Nanobody variants against a DUF465 domain-containing protein

The target was a DUF465 domain-containing protein from Alcanivoracaceae.

Target sequence: MLGEIHSIHHEFPEHHARIDDLARSDPGFRSQIQEHDKLDKRIRGLELRESPIGDEEMEALKRHRLQLKDQILKRLLNGA

Starting nanobody: EVQLVESGGGLVQAGGSLRLSCAASGFTFSDNIFGWYRQAPGKQRVVVASILWMDLTYYANSVKGRFTISRDNAKNTVYLQMNSLKPEDTAVYYCARWELLPGGVNRSWGQGTQVTVSS

The two are predicted to dock like this:
Amino acid sequence: MLGEIHSIHHEFPEHHARIDDLARSDPGFRSQIQEHDKLDKRIRGLELRESPIGDEEMEALKRHRLQLKDQILKRLLNGA
Amino acid sequence: EVQLVESGGGLVQAGGSLRLSCAASGFTFSDNIFGWYRQAPGKQRVVVASILWMDLTYYANSVKGRFTISRDNAKNTVYLQMNSLKPEDTAVYYCARWELLPGGVNRSWGQGTQVTVSS
Repeated sequence: MLGEIHSIHHEFPEHHARIDDLARSDPGFRSQIQEHDKLDKRIRGLELRESPIGDEEMEALKRHRLQLKDQILKRLLNGA
Repeated sequence: EVQLVESGGGLVQAGGSLRLSCAASGFTFSDNIFGWYRQAPGKQRVVVASILWMDLTYYANSVKGRFTISRDNAKNTVYLQMNSLKPEDTAVYYCARWELLPGGVNRSWGQGTQVTVSS
């Protein structure tokens, strides 16, 4: 599944309004979204080009993307 | 100019511990991904741990549970605590800053610090 889009809006379509509202009012949350989506775009680019990155480096990037996604979800579920 | 300076390497007996430090300058420290790599004689340089700016961490399976990466944003420093060291951990250890580009990862390297684990 190379190059698959994992942006936060694609990951949580049921929450897009809350994502937008919270990102507007909370700079920390906005930074988490921005970093997750930036990282996702870079991972997709590396996968589509079959880039010469080490297996462990790719694994680390994907782990960090998952960690950001989990923190974002935690914020979305904690109410507002 | 990006600068990364590793320290804390040395000779240690198997089962011992070392703490590596990586002092960083020349860029905004808090917004970066850092990795610790190692290169054993005759081997390629491989990542063993990485840390995102929110203290989120990754470990290679060979070091998981024995190594801990951490960062101190006030001191612009990344650490690698290495416990339960084994002779196979012998390598030059490098700190790297990852710059993620559309087509790849640009790595800014330190000079490396030697870790030697005797049996």

All structures and binding effects described here come from computation rather than experiment.

Trial 1 made L101E/P102D in the nanobody's CDR3, where the L101 backbone hydrogen-bonded to target R42 and P102 rested against the same arginine. The prediction was that binding went sharply down. The variant could not be placed reliably on the target. Acids beside an arginine look attractive, but losing the proline may have loosened the loop.

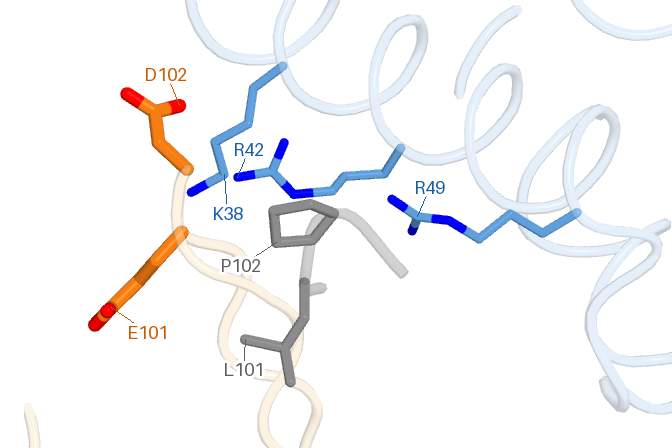
L101E/P102D overlaid on the starting pose near target K38, R42 and R49, with old side chains gray, new ones orange and target residues blue. Only one of the repeated predictions is pictured each time, with dashes for its possible hydrogen bonds; the text goes by what most predictions agree on, which may be fewer bonds.

Trial 2, L56S/R107F, changed a CDR2 leucine lying against target Q67, L68 and Q71 and a CDR3 arginine salt-bridged to target E57. The variant was predicted to lose much of its affinity. With no dependable structure, neither mutation could be singled out.

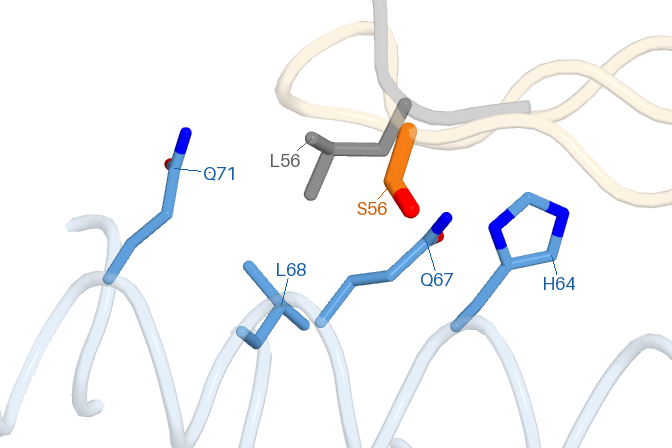
L56S on the starting pose, beside target H64, Q67, L68 and Q71.

Trial 3 was W53Y/W98V/P102Q. On the target, these positions had met S31 and E35, the E57, A60 and L61 patch, and R42, respectively. Modelled binding was far weaker than for the incumbent, still the starting design. No clear pose emerged, though valine probably could not cover the surface that W98 had.

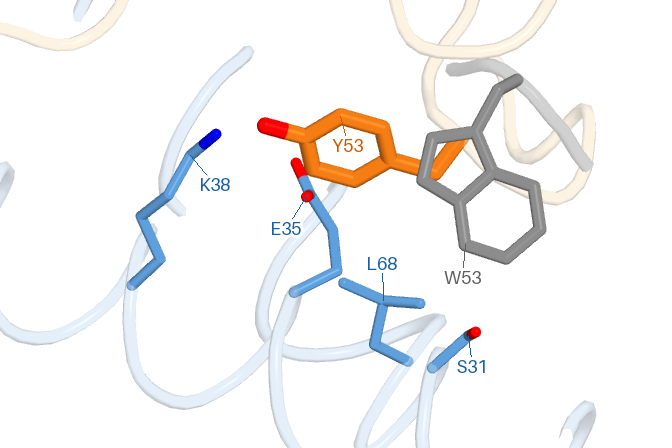
W53Y on the starting pose, near target S31, E35, K38 and L68.

In trial 4, W53F/G104H replaced the tryptophan beside target S31 and E35 and a CDR3 glycine that grazed target L46 and S51. Computed binding fell steeply. The new contacts were unresolved, but the smaller phenyl ring may have been a poor substitute for the indole.

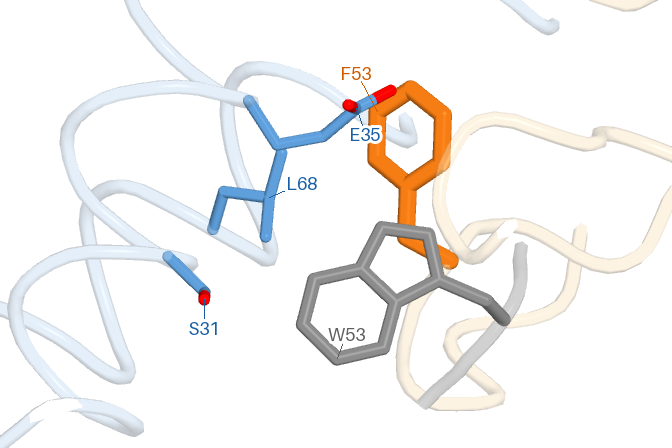
W53F on the starting pose, with target S31, E35 and L68.

Trial 5, Y58H/W98K, altered two aromatics facing one target helix, Y58 against its E59, A60 and R63, and W98 against its E57, A60 and L61. A large loss of affinity was predicted. The complex was poorly defined, plausibly because histidine and lysine offered less hydrophobic surface around target A60.

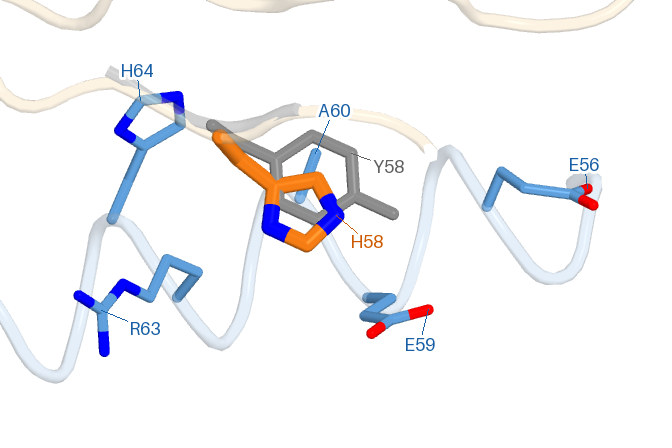
Y58H on the starting pose, facing target E59, A60 and R63.

Trial 6, Y58F/G103Q, removed the hydroxyl from that tyrosine and enlarged a glycine that skimmed target L46, R49 and S51. The variant was expected to bind much less strongly than the incumbent. Its placement was uncertain, leaving open whether the hydroxyl mattered or CDR3 needed the backbone freedom of glycine.

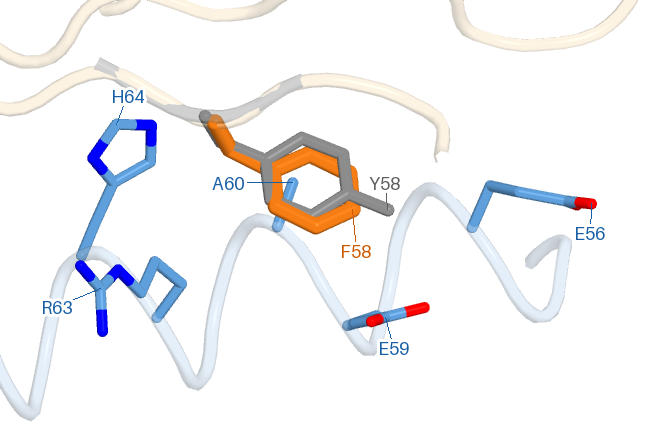
Y58F on the starting pose, alongside target E59, A60 and R63.

Trial 7 made L100N/G104I. L100 lay against target R42 and L61, its backbone hydrogen-bonded to the arginine, while G104 sat at the rim. Predicted binding went down. No reliable pose resulted, but a polar amide would probably suit target L61 less well than leucine did.

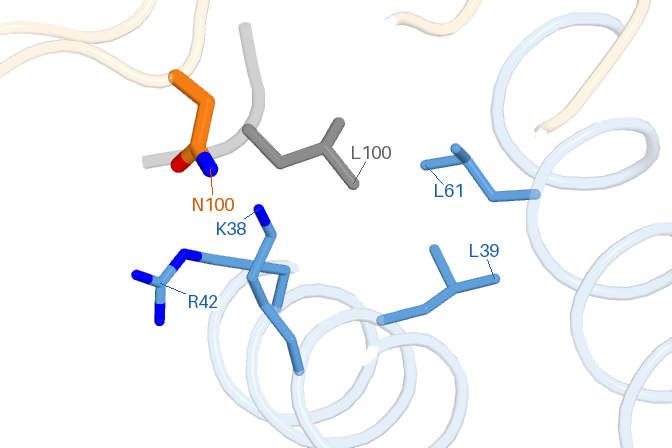
L100N on the starting pose, among target K38, L39, R42 and L61.

Trial 8, I33L/L56N/L100Q, changed a CDR1 residue that brushed target L61, along with the leucines facing target L68 and R42. The variant was computed to lose a great deal of affinity. It had no settled orientation, and although polarity at binder position 100 was again a suspect, it was not tested alone.

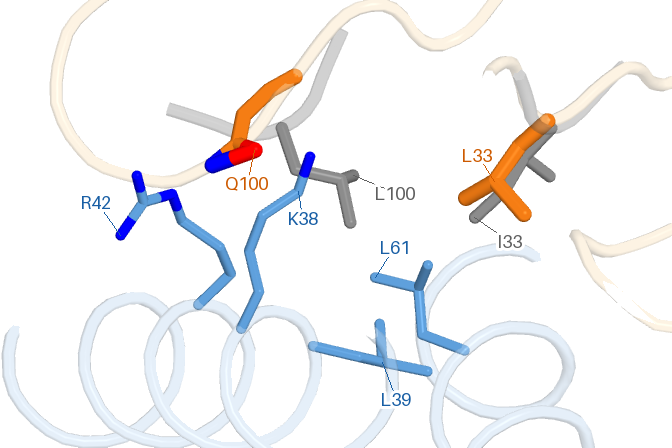
I33L/L100Q on the starting pose, near target L39, R42 and L61.

Trial 9, L100I/R107I, replaced the leucine against target R42 and L61 and the arginine paired with target E57. Modelled binding was much weaker than the incumbent's. The contacts could not be read, though isoleucine branches close to the backbone and may have fitted position 100 badly.

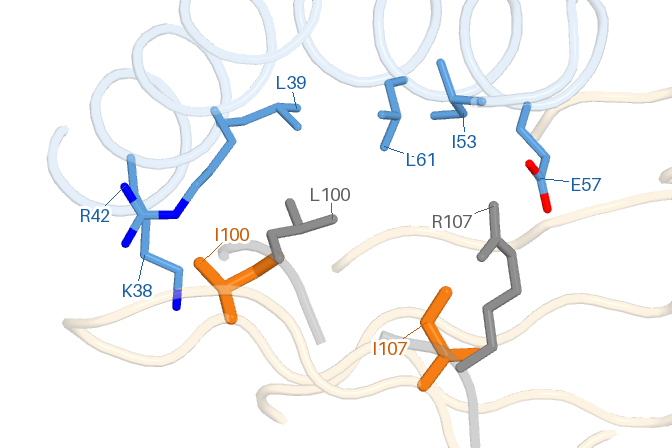
L100I/R107I on the starting pose, with target R42, I53, E57 and L61.

Trial 10, L100I/G104N, combined the same leucine mutation with one at the glycine near target L46 and S51. The call was a drop in predicted binding. There was no trustworthy pose, but the result fitted the idea that shape, as well as hydrophobicity, mattered at binder position 100.

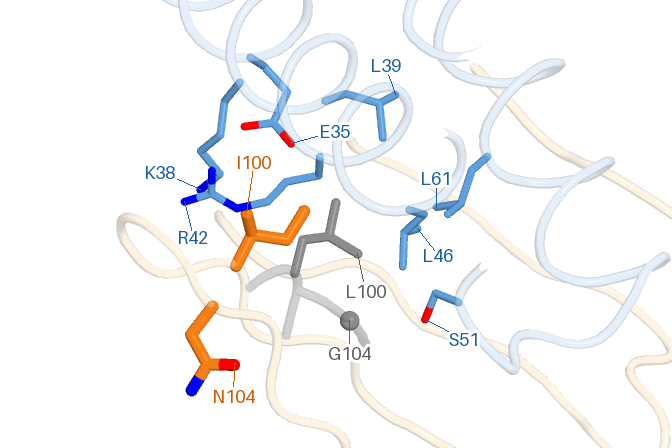
L100I/G104N on the starting pose, near target R42, L46, S51 and L61.

Trial 11 was S50W/I51Y/G103N. In CDR2, S50 hydrogen-bonded to target H64 and I51 only just reached it, while G103 lay near target L46, R49 and S51. Affinity was predicted to fall heavily. No convincing complex formed in the model, perhaps because tryptophan crowded a spot suited to a small hydroxyl.

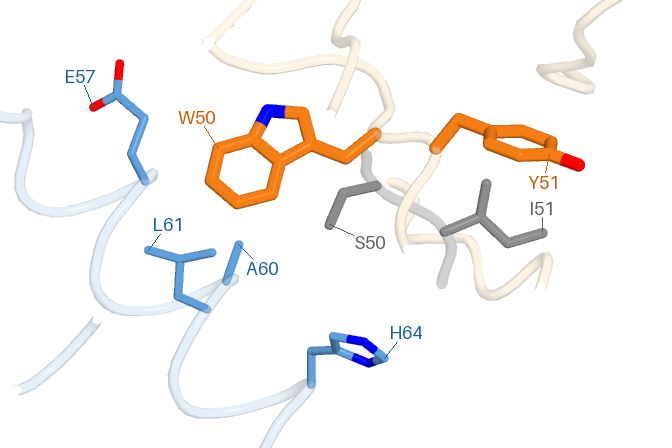
S50W/I51Y with target E57, A60, L61 and H64.

Trial 12, Y58L/W98V/L101T, exchanged both aromatics around target A60 and the residue whose backbone met target R42. The variant was expected to bind far less strongly than the incumbent. Its geometry was unresolved, but smaller aliphatic side chains probably could not replace broad rings against the helix.

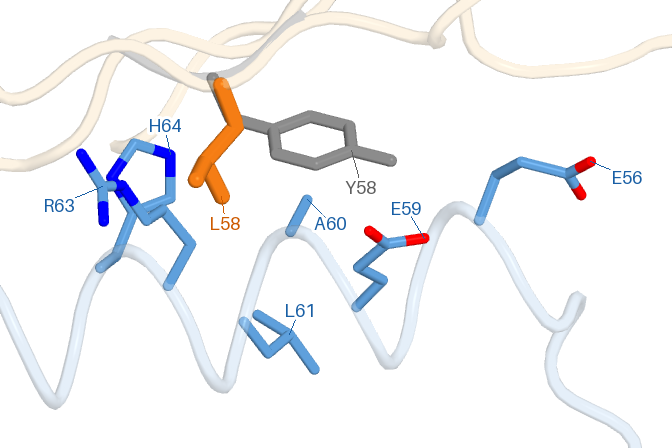
Y58L on the starting pose, opposite target E59, A60 and R63.

Trial 13 made L56Y/T57A/R107K. L56 contacted target Q67, L68 and Q71, the T57 backbone hydrogen-bonded to that Q67, and R107 paired with target E57. Computed binding was down. No firm pose was available, but as lysine kept the charge and alanine could keep a backbone bond, the bulky tyrosine was a reasonable suspect.

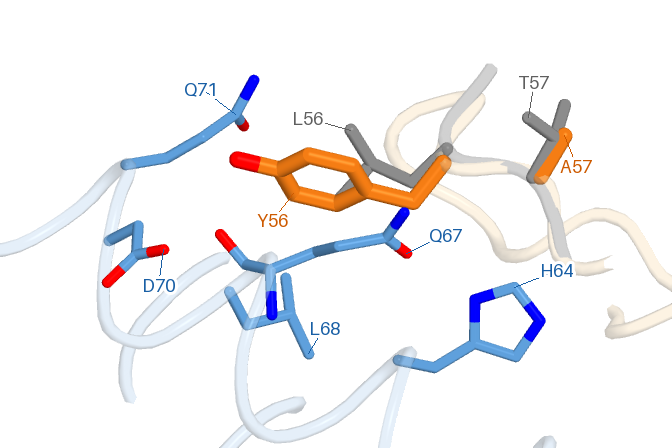
L56Y/T57A on the starting pose, beside target Q67, L68 and Q71.

Trial 14, L52N/L56F/G103L, changed L52, seated against target H64 and L68, together with neighboring L56 and the glycine near target R49. The variant was predicted to lose affinity. It could not be positioned with confidence, and lost packing, crowding in CDR2 or strain in CDR3 could each have contributed.

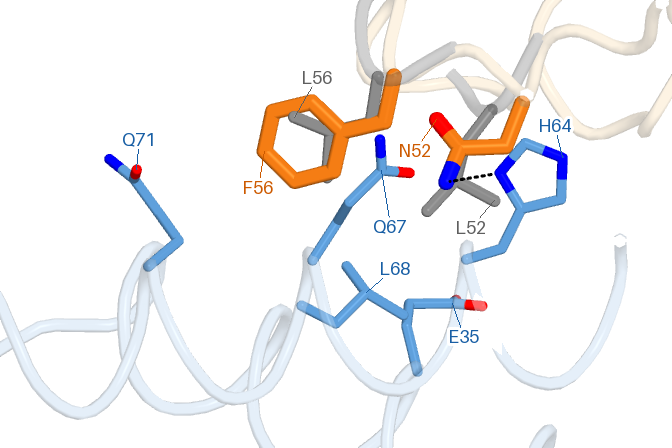
L52N/L56F with target E35, H64, Q67, L68 and Q71.

Trial 15, I33Y/L101D, altered the light contact with target L61 and a leucine whose backbone bonded to target R42. Modelled binding was far weaker than the incumbent's. No usable pose came out, and the modest original contacts did not explain so large a loss.

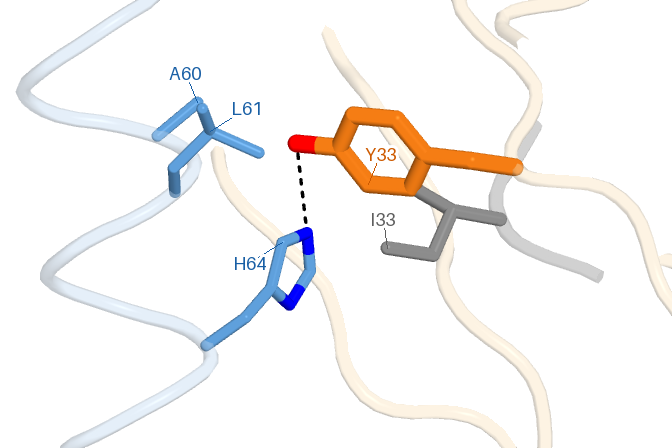
I33Y next to target A60, L61 and H64.

Trial 16, L56S/G104Y/R107I, replaced the leucine against target Q67, L68 and Q71, the glycine near target L46 and S51, and the arginine bridged to target E57. Predicted binding went sharply up, and the variant became the incumbent.

S56 hydrogen-bonded to target E35 through both side chain and backbone, and to target H64 through its backbone. I107 leaned on target E57 without a salt bridge, while Y104 still only grazed target L46 and S51. Elsewhere, W53 gained a backbone bond to target E35 and left target S31, and Y58 left target E59. In the framework, V46 now touched target E56, and V47 gained a backbone bond to it while losing contact with target E57.

A small polar residue at position 56 probably let CDR2 close around target E35. Still, L56S and R107I had each appeared in variants predicted to bind far more weakly, so the credit belonged to the combination.

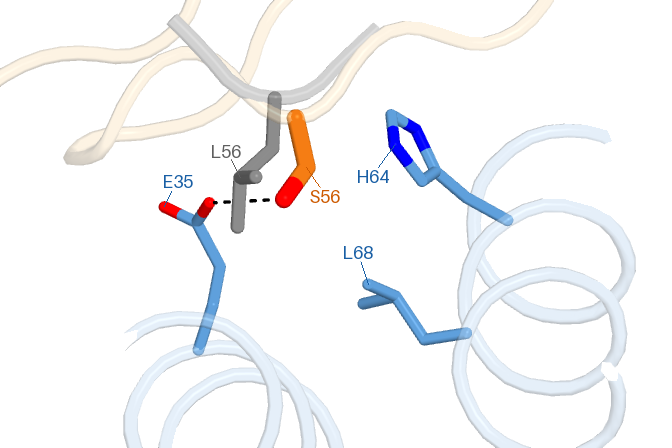
L56S with target E35, H64 and L68, the earlier binder overlaid on the new pose.

Trial 17 made S56F/G103D in the new incumbent, where S56 bonded to target E35 and H64 and the G103 backbone to target S51. A large loss of affinity was predicted. The pose became uncertain. Phenylalanine had no hydroxyl to offer target E35, and aspartate may have disturbed the CDR3 turn.

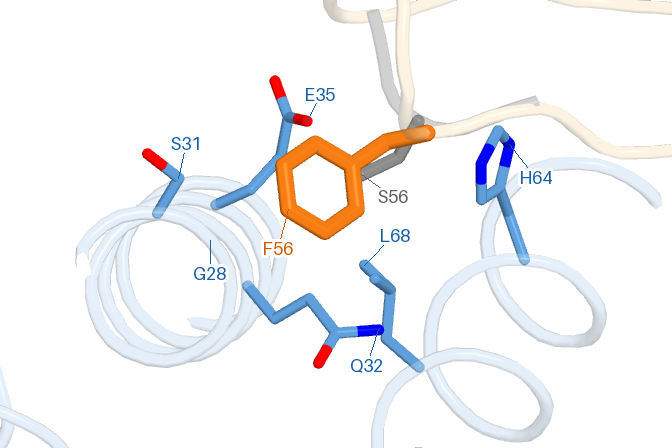
S56F on the incumbent's pose, near target E35, H64 and L68.

Trial 18, L52A/Y58H, changed L52, now against target E35 and H64, and Y58, now against target R63 and H64. The variant was expected to bind much less strongly than the incumbent. No reliable structure resulted, but both mutations probably thinned the packing around target H64.

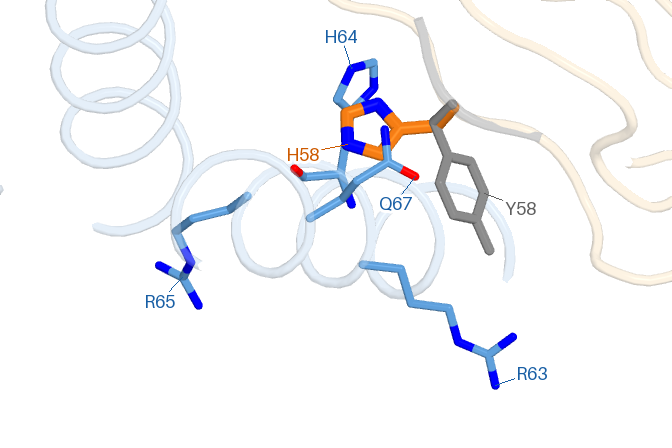
Y58H on the incumbent's pose, beside target R63, H64 and Q67.

Trial 19 was M54A/D55G. M54 lay against target S31, Q34 and E35 with a backbone bond to that glutamate, which D55 only brushed. Computed binding went up, and both mutations were kept. A54 retained the backbone bond without the methionine's packing, and G55 remained a marginal contact. Removing a negative charge near target E35, or giving the turn more freedom, may have helped, though the two mutations were not separated.

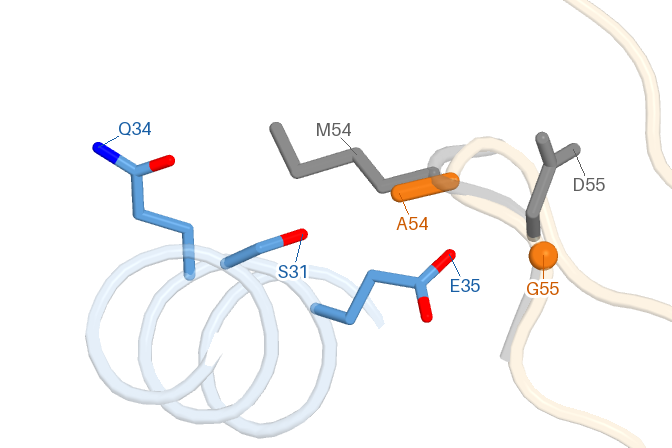
M54A/D55G with target S31, Q34 and E35.

The best design therefore carried M54A/D55G/L56S/G104Y/R107I. It had a confidently modelled interface and was predicted to bind far better than the start.

Final nanobody: EVQLVESGGGLVQAGGSLRLSCAASGFTFSDNIFGWYRQAPGKQRVVVASILWAGSTYYANSVKGRFTISRDNAKNTVYLQMNSLKPEDTAVYYCARWELLPGYVNISWGQGTQVTVSS

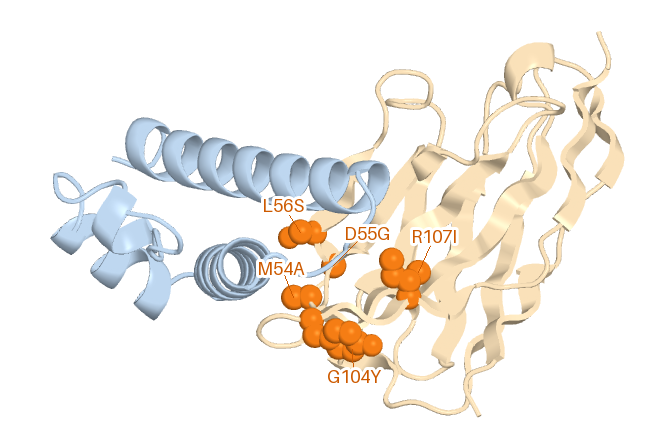
The final complex, with the target pale blue, the binder pale orange and side chains that differ from the start as orange spheres.

Overall, the predictions favored a compact CDR2 turn that offered target E35 the backbone of binder residues 53, 54 and 56, plus a serine hydroxyl at 56. They favored keeping small, polar S50, aliphatic L52 and aromatic Y58 around target H64, with W53 against target K38 and L39. In CDR3, the preferred design held W98 over target E57, A60 and L61, leucine at 100 against target R42 and L61, P102 beside that arginine, and G103 bonded to target S51. Framework Y37, V46 and V47 engaged target E56 and E57, and a salt bridge from position 107 was dispensable in this setting.

The predictions disfavored variants with smaller side chains at binder positions 52, 53, 58 or 98, aromatics at 50 or 56, polar or beta-branched residues at 100, acids at 101 or 102, or replacements for G103. Because every trial combined mutations, these cautions applied more firmly to the combinations than to any single residue.